The surface this binder covers is a largely hydrophobic strip with charged residues around it. It belongs to peptide deformylase from Pseudomonadota, an enzyme that removes the formyl group from the first methionine of newly made bacterial proteins. The binder is a helical miniprotein of 75 residues, and its first two helices supply the main contacts. Every structure and every effect on binding described here was computed with a structure prediction model; nothing was measured.

Target, peptide deformylase: MIREILKMGDPRLLRIAAPVEHFDTPELHTLVQDMFDTMRDANGAGLAAPQIGVDLQVVIFGFGHNERYPDAPSVPETVLINPIIMPNGHDMEEGWEGCLSVPGLRGAVQRFSMIRYQGFDQYGNAIERLAEGFHARVVQHECDHLIGKLYPMRITDFSKFGYTDVLFPGLDAVRDD
Binder, starting design: GLKEAIKYFLYDQGPTKDQIKRFVKMFFKVLDDDDDDDDEIEEIFEEMKEHLKDQPELLEAAEEQFEKNMEERNQ

Backbone model:
């Protein structure tokens, strides 16, 4: 089922999400399906459960090609629950981000260029990966939602924050965000 | 490096006891990839403990897991 995506200003986006304690439950499978239905309808690269008003440490991400990020390499489709992130090295990369909860805007954000992340899928199977570049950026972005952080809170150069139709004029013709 | 990873994990992720134990395990996997010695491992872990000093339940979970991983590494 497609769910309402909460927008910046909603205090539910600022909460610390609770860990999932029980895997492979009907409720968790419904949540994951609703998150995928919602993300795909909005053509998102990822979604976190807090963005649909669910206070749980559940994120999804992945795509082969995404019109919102047309130059991005593919990212494996993933359900990542109770995640932890370890930066692998200290190198940071600046990159443009958008968010379904911050519609019509883009901002340049510094993220670790390489991370190792660990978590579980909806069946409780362990996931552990080394990720770099855009893949690493997406995971850090989505996991920030689990601690009440939106990408504008990590912007350091506000001259690189503005409306998508001004910053990237060809891009807004195919997207609402 | 690993000191930055510890800081990011502790301040930007808000860990539970389970997440602390999983982070310590992953910490040792990264150390094995970098081939660090035992003295360097212990110095980095002391920094983690300093950040946890006011959270005794998390500190205990970290110390327990660290000791377990050190024993396994030295076998």

On the target, the strand residues Ile84, Ile85, Met86 and Pro87 form the hydrophobic centre, with Phe112 beside them. Arg116, Gln118 and Glu128 add polar and charged groups on neighbouring strands, and helices contribute Asp144, Ile147 and Arg154. In the starting model, the binder's helix 1 placed Tyr8 against Ile85, Pro87 and Phe112, Phe9 against Ile84, and Asp12 in a salt bridge with Arg154. Its helix 2 placed Met26 over Ile84, Met86, Arg116 and Gln118, while Arg22 reached Asn82 and Gln118, and Lys29 paired with Glu128. This design was the first baseline.

The first mutant combined two swaps, glutamine 13 to glycine at the end of helix 1 and methionine 26 to tryptophan in helix 2. It came out far behind in the prediction. Gln13 had hydrogen-bonded through its side chain to the backbone of Ile85, and Met26 had covered Ile84 and Met86. The mutant was not placed reliably on the target, so its new contacts cannot be read. Glycine has no side chain to replace the lost hydrogen bond, which may have contributed, but the two swaps were not separated. The baseline stood.

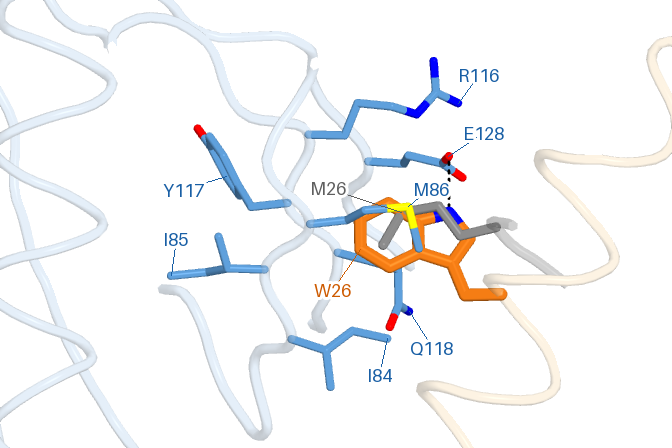
Methionine 26 to tryptophan, with the old side chain in gray, the new one in orange and target residues including Ile84, Met86 and Arg116 in blue. Throughout, dashed lines are the polar contacts of just the one model drawn; some don't hold up in repeat predictions, and the text doesn't count them.

Next came tyrosine 8 to serine in helix 1 with phenylalanine 23 to proline in helix 2. This mutant was expected to reduce affinity greatly. Tyr8 had lain against Ile85, Pro87 and Phe112, and Phe23 against Met86. Again the model gave no dependable placement. Both swaps removed a large aromatic side chain from a hydrophobic surface, a likely reason for the loss, though their shares are unknown. The baseline was kept.

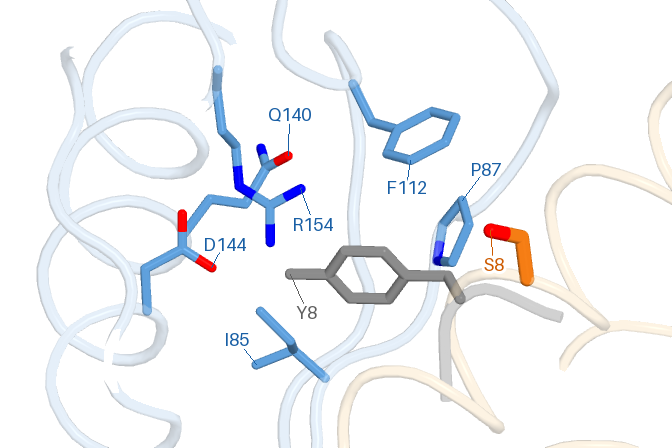
Tyrosine 8 to serine, shown with target residues including Ile85, Pro87 and Phe112.

In the third mutant, glutamate 4 became aspartate and alanine 5 became glycine, both in helix 1. The prediction put it level with the baseline, which was therefore retained. Glu4 had rested on His90; Asp4 hydrogen-bonded to His90 and touched Phe112. Gly5 kept only slight contact with Met86 and Pro87, where Ala5 had packed against Pro87. Nearby, Gln13 lost its contacts with Ile85. Gains and losses may simply have offset each other.

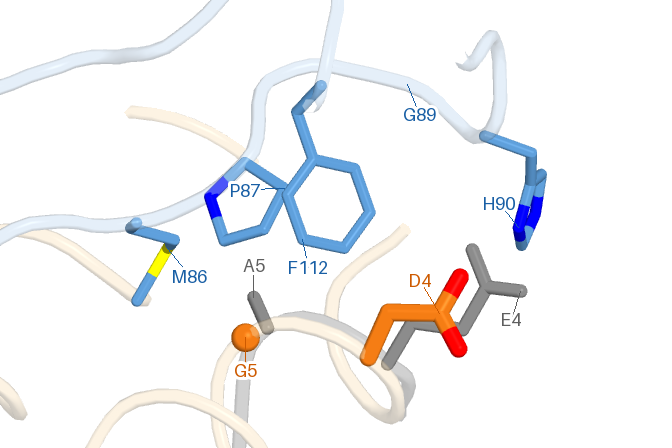
Glutamate 4 to aspartate and alanine 5 to glycine, shown with target residues including Pro87, His90 and Phe112.

The following mutant carried glutamine 19 to lysine and isoleucine 20 to leucine, neighbours in helix 2. The modelled interface improved, and both swaps entered the baseline. Lys19 kept every listed contact of Gln19: hydrogen bonds to Gln57 and to the backbone of Pro83, and packing against Ile84. Residue 20 had no steady contact with the target before or after. The contacts therefore do not explain the gain.

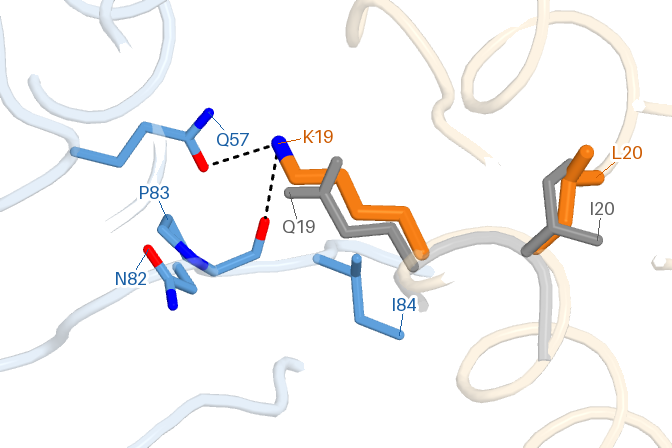
Glutamine 19 to lysine and isoleucine 20 to leucine, shown with target residues Gln57, Asn82, Pro83 and Ile84.

Leucine 2 to methionine, in helix 1, was then paired with aspartate 33 to glutamate, in helix 2. This mutant came out ahead in the prediction and became the baseline. Leu2 had only grazed Met86, whereas Met2 packed against it. Asp33 had made slight contact with Arg116, whereas Glu33 formed a salt bridge with it. Glutamate's longer side chain probably helped it reach the arginine, but the pair does not show which swap mattered more.

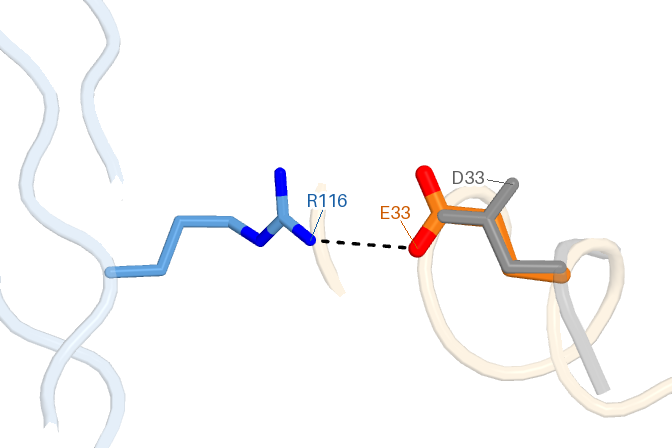
Aspartate 33 to glutamate, shown with target residue Arg116.

Glycine 1 to aspartate, in the loop before helix 1, was combined with phenylalanine 27 to methionine in helix 2. Affinity was expected to rise, and both swaps were carried forward. Residue 1 made only marginal contact with Gly89 and His90 in either form, and residue 27 did the same with Met86. Lys19 even lost its hydrogen bond to the backbone of Pro83. Nothing in these contacts accounts for the improvement.

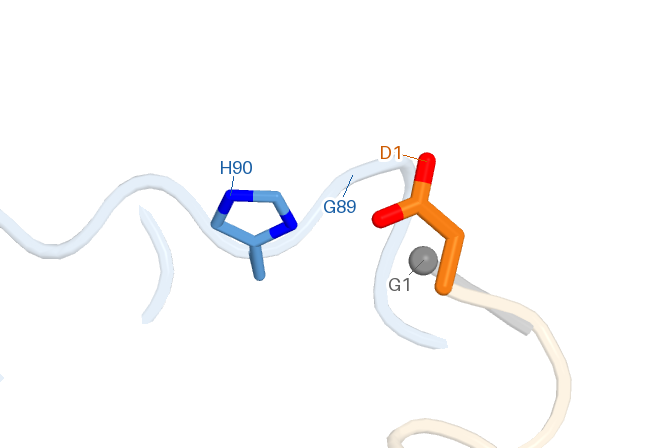
Glycine 1 to aspartate, shown with target residues Gly89 and His90.

Another mutant joined aspartate 12 to arginine, in helix 1, with methionine 26 to phenylalanine, in helix 2. The modelled interface deteriorated severely, and the baseline was unchanged. Asp12 had formed a salt bridge with Arg154; Arg12 instead sat near Arg111 and Arg154. Phe26 touched more of the target than Met26 had, adding Tyr117, Gln118 and Glu128. Repulsion between like charges at position 12 is a plausible cause, but this pair could not exclude a cost from Phe26.

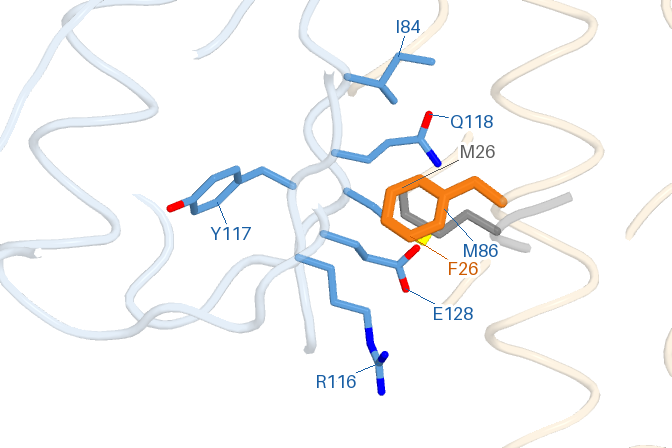
Methionine 26 to phenylalanine, shown with target residues including Ile84, Met86 and Arg116.

Methionine 26 to phenylalanine was also tried with glutamine 13 to alanine, at the end of helix 1. This mutant, too, fell far behind in the prediction and was not adopted. Ala13 gave up the hydrogen bond and packing at Ile85 and touched Ile147 instead. Phe26 again gained contacts with Tyr117, Gln118 and Glu128. Loss of the glutamine's polar group may have hurt, but the larger contact set of Phe26 plainly brought no net benefit.

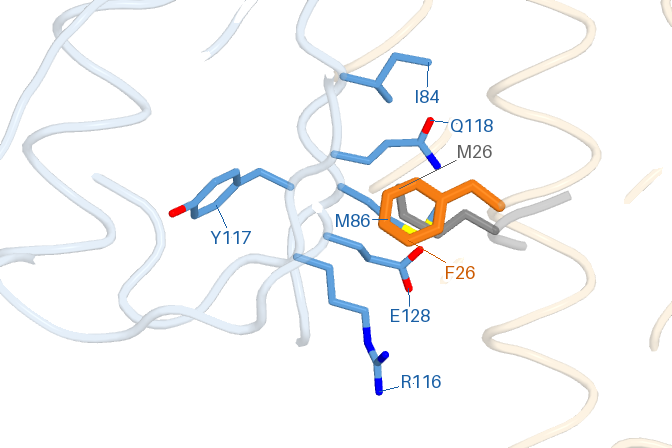
Methionine 26 to phenylalanine, in the mutant that also carried alanine 13, shown with target residues including Tyr117, Gln118 and Glu128.

Aspartate 12 to arginine reappeared with glutamate 71 to lysine, in helix 4. Affinity was expected to fall, and the baseline stayed in place. Residue 71 had no steady contact with the target in either form, so position 12 is the likelier source. There the salt bridge with Arg154 gave way to a positive charge near Arg111 and Arg154, and charge repulsion is the simplest inference.

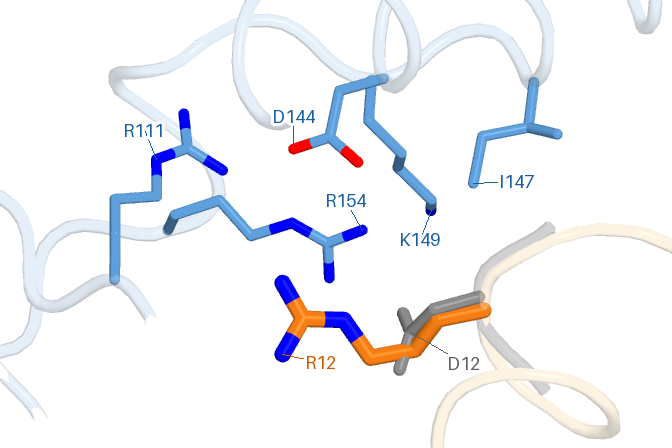
Aspartate 12 to arginine, shown with target residues including Arg111, Asp144 and Arg154.

Alanine 5 to isoleucine, in helix 1, was matched with lysine 19 to asparagine, in helix 2. The mutant came out behind in the prediction, leaving the baseline as it was. Ile5 still packed against Pro87, as Ala5 had. Asn19 kept its contact with Ile84 but lost the hydrogen bond to Gln57, perhaps because its side chain is shorter. Met2 also lost Met86, and Tyr8 lost Ile85, so the cause cannot be assigned to one swap.

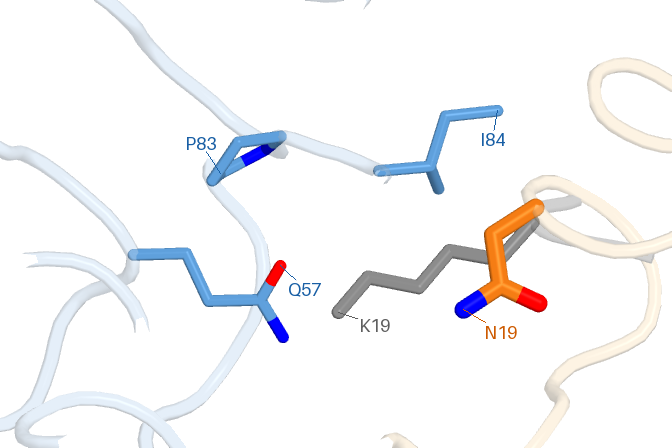
Lysine 19 to asparagine, shown with target residues Gln57, Pro83 and Ile84.

Two swaps in helix 2 followed, methionine 27 to serine and valine 30 to glutamate. The modelled interface deteriorated, and neither was kept. Ser27 touched Met86 as lightly as Met27 had. Glu30 still packed against Met86 and gained a salt bridge with Arg116, yet this did not rescue the mutant. Both swaps put polar groups in place of hydrophobic ones near Met86, a possible reason for the loss.

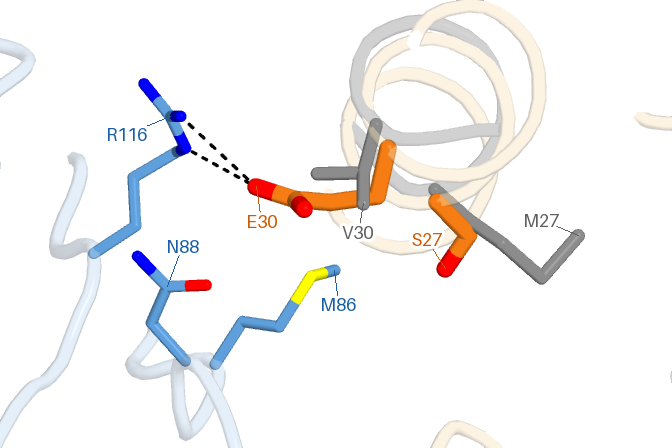
Methionine 27 to serine and valine 30 to glutamate, shown with target residues Met86, Asn88 and Arg116.

Glycine 14 to proline, in the loop between helices 1 and 2, was tested with methionine 26 to phenylalanine. A large loss of affinity was predicted, and the baseline remained. Gly14 had barely met Ile147; Pro14 packed against Ile16 of the target. Phe26 once more reached Tyr117, Gln118 and Glu128. Contacts were gained overall, so they do not explain the result, and the two swaps cannot be told apart.

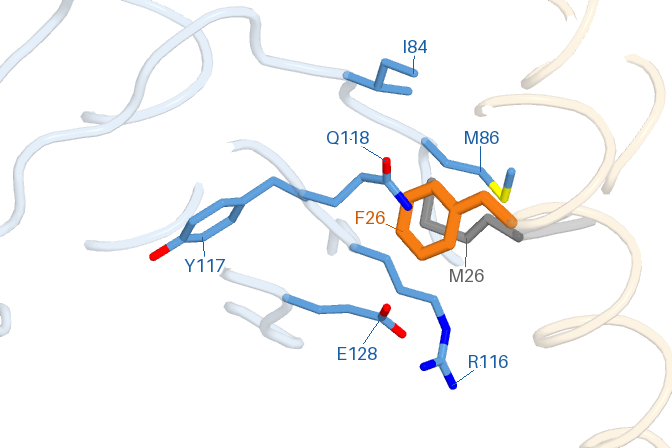
Methionine 26 to phenylalanine, in the mutant that also carried proline 14, shown with target residues including Ile84, Arg116 and Glu128.

Phenylalanine 9 to tryptophan, in helix 1, accompanied arginine 22 to lysine, in helix 2. This mutant finished far behind in the prediction, and the baseline held. Phe9 had packed against Ile84. Arg22 had bonded to Gln118 and to the backbone of Asn82, while also covering Ile84 and Phe120. No reliable placement was obtained for the mutant. Lysine has fewer hydrogen-bonding groups than arginine, which may have weakened this network, but the larger Trp9 could equally have contributed.

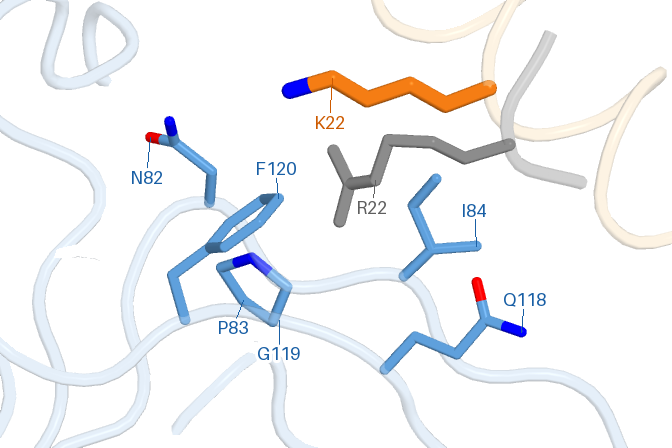
Arginine 22 to lysine, shown with target residues including Asn82, Ile84, Gln118 and Phe120.

Methionine 2 to arginine and aspartate 12 to asparagine were then made together in helix 1. Affinity was expected to drop steeply, so neither swap was retained. Arg2 left Met86 for His90, and Met27 moved onto Met86. Asn12 touched Ile147 but no longer formed the salt bridge with Arg154. Asparagine carries no charge, a likely part of the loss, although the change at position 2 may have added to it.

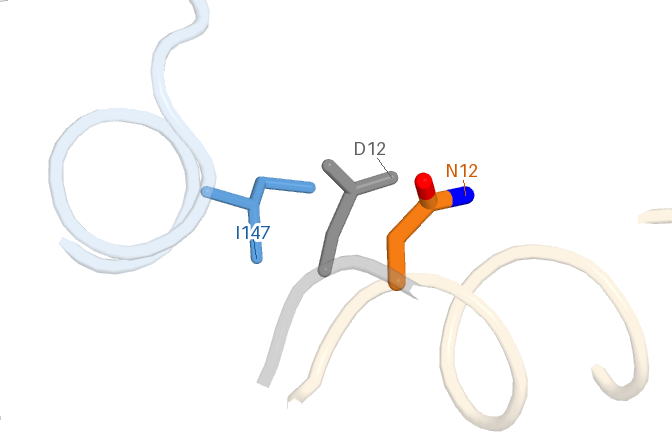
Aspartate 12 to asparagine, with the old binder laid onto the new pose and target residue Ile147 drawn.

Tyrosine 8 to phenylalanine, in helix 1, was combined with glutamate 43 to aspartate, in helix 3. The mutant came out ahead in the prediction, and both swaps joined the baseline. Residue 43 had no steady contact in either form, so position 8 is the likelier source. Phe8 kept Pro87 and Phe112 but lost Ile85. Removing a polar hydroxyl from a hydrophobic contact may have helped. Elsewhere, Glu4 and Gln13 lost contacts, while Lys19 regained its bond to the backbone of Pro83.

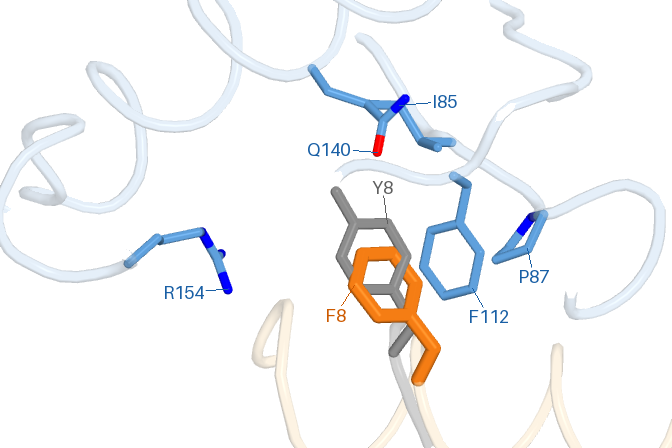
Tyrosine 8 to phenylalanine, shown with target residues including Ile85, Pro87 and Phe112.

On this new baseline, aspartate 12 to arginine and methionine 26 to phenylalanine were paired again. The modelled interface worsened greatly, as it had before Phe8 was present, and the baseline was preserved. Arg12 replaced the salt bridge to Arg154 with proximity to Arg111 and Arg154. Phe26 kept the contacts of Met26 and added Glu128. Like-charge repulsion again fits the result, without isolating the effect of Phe26.

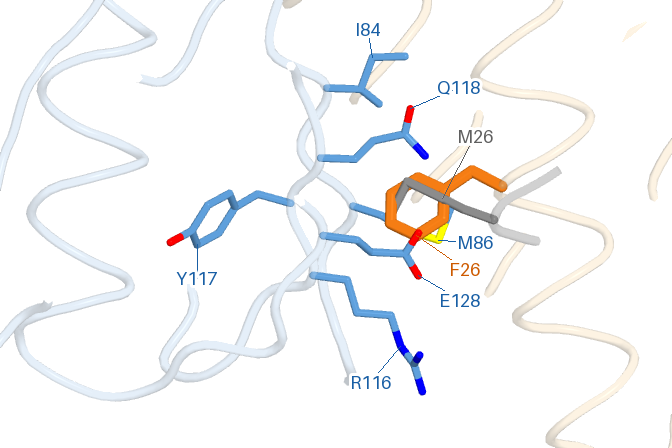
Methionine 26 to phenylalanine, alongside arginine 12 on the phenylalanine 8 baseline, shown with target residues including Met86, Gln118 and Glu128.

Methionine 26 to phenylalanine was next joined by aspartate 36 to lysine, in a loop beyond helix 2. This mutant was expected to reduce affinity, and the baseline did not change. Residue 36 had no steady contact before or after, so Phe26 is the likelier cause. It gained Glu128 but lost Ile84. A rigid aromatic ring may suit this spot less well than methionine's flexible chain.

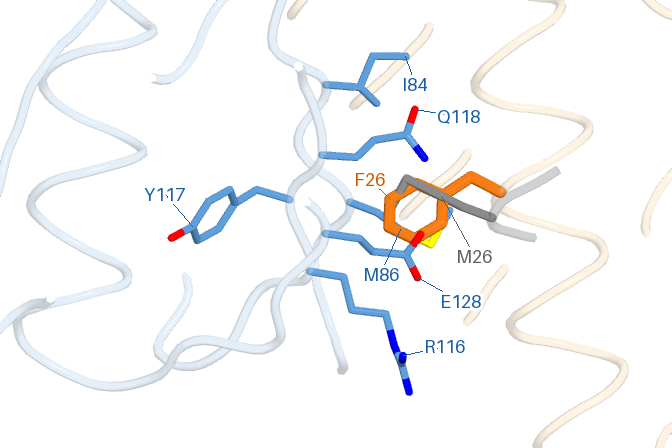
Methionine 26 to phenylalanine, in the mutant that also carried lysine 36, shown with target residues including Ile84, Arg116 and Glu128.

Arginine 22 to tryptophan and methionine 26 to arginine altered two contact residues of helix 2. The mutant came out far behind in the prediction and was set aside. Arg22 had bonded to Gln118 and the backbone of Asn82, and Met26 had packed against Ile84, Met86, Arg116 and Gln118. The mutant's placement was too uncertain to read new contacts. Arg26 would bring a positive charge towards Arg116, a possible penalty, but Trp22 also removed a charged, hydrogen-bonding side chain.

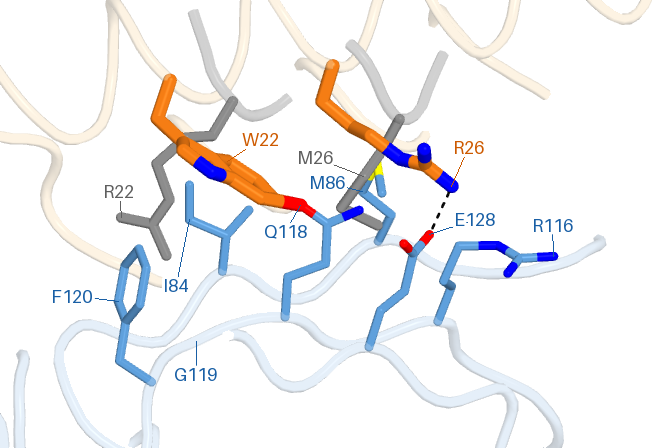
Arginine 22 to tryptophan and methionine 26 to arginine, shown with target residues including Ile84, Arg116, Gln118 and Phe120.

The best design overall was therefore the baseline set by phenylalanine 8 and aspartate 43, which also carried the earlier swaps at positions 1, 2, 19, 20, 27 and 33. Its predicted advantage over the starting design was large.

Binder, final design: DMKEAIKFFLYDQGPTKDKLKRFVKMMFKVLDEDDDDDDEIEDIFEEMKEHLKDQPELLEAAEEQFEKNMEERNQ

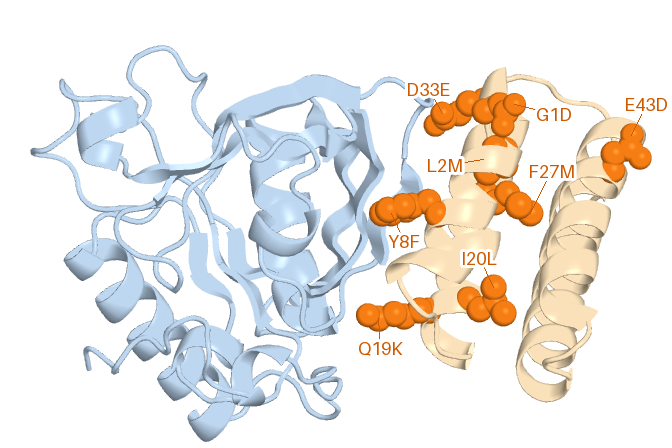
The whole final complex, with the target in pale blue, the binder in pale orange and the side chains that differ from the start as orange spheres.

What this target wants, as far as the predictions favor anything, is a hydrophobic centre framed by well-placed charges. At position 8, phenylalanine was favored over tyrosine against Pro87 and Phe112. At position 26, methionine was favored: every mutant with phenylalanine, tryptophan or arginine there fell behind, though always with a second swap, and extra contacts did not save phenylalanine. Methionine 2, facing Met86, arrived in a successful pair, so its own share is uncertain. Phe9 and Phe23 also cover the hydrophobic strip, but each was tested only once, alongside another swap.

Around that centre, position 12 calls for a negative charge facing Arg154; arginine is best avoided there, and asparagine also fared badly, though only in combination. Lysine 19 seems to suit the area around Gln57 and Pro83, while asparagine there lost ground in a pair. Arginine 22 appears valuable for Asn82 and Gln118, since both mutants that replaced it fell far behind, each with a second swap. Glutamate 33 pairs with Arg116, and lysine 29, never varied, pairs with Glu128. An added acid at position 30 was not favored in its one pairing. The broader lesson is to match charge and shape at each position, because a longer list of contacts did not by itself bring a better prediction.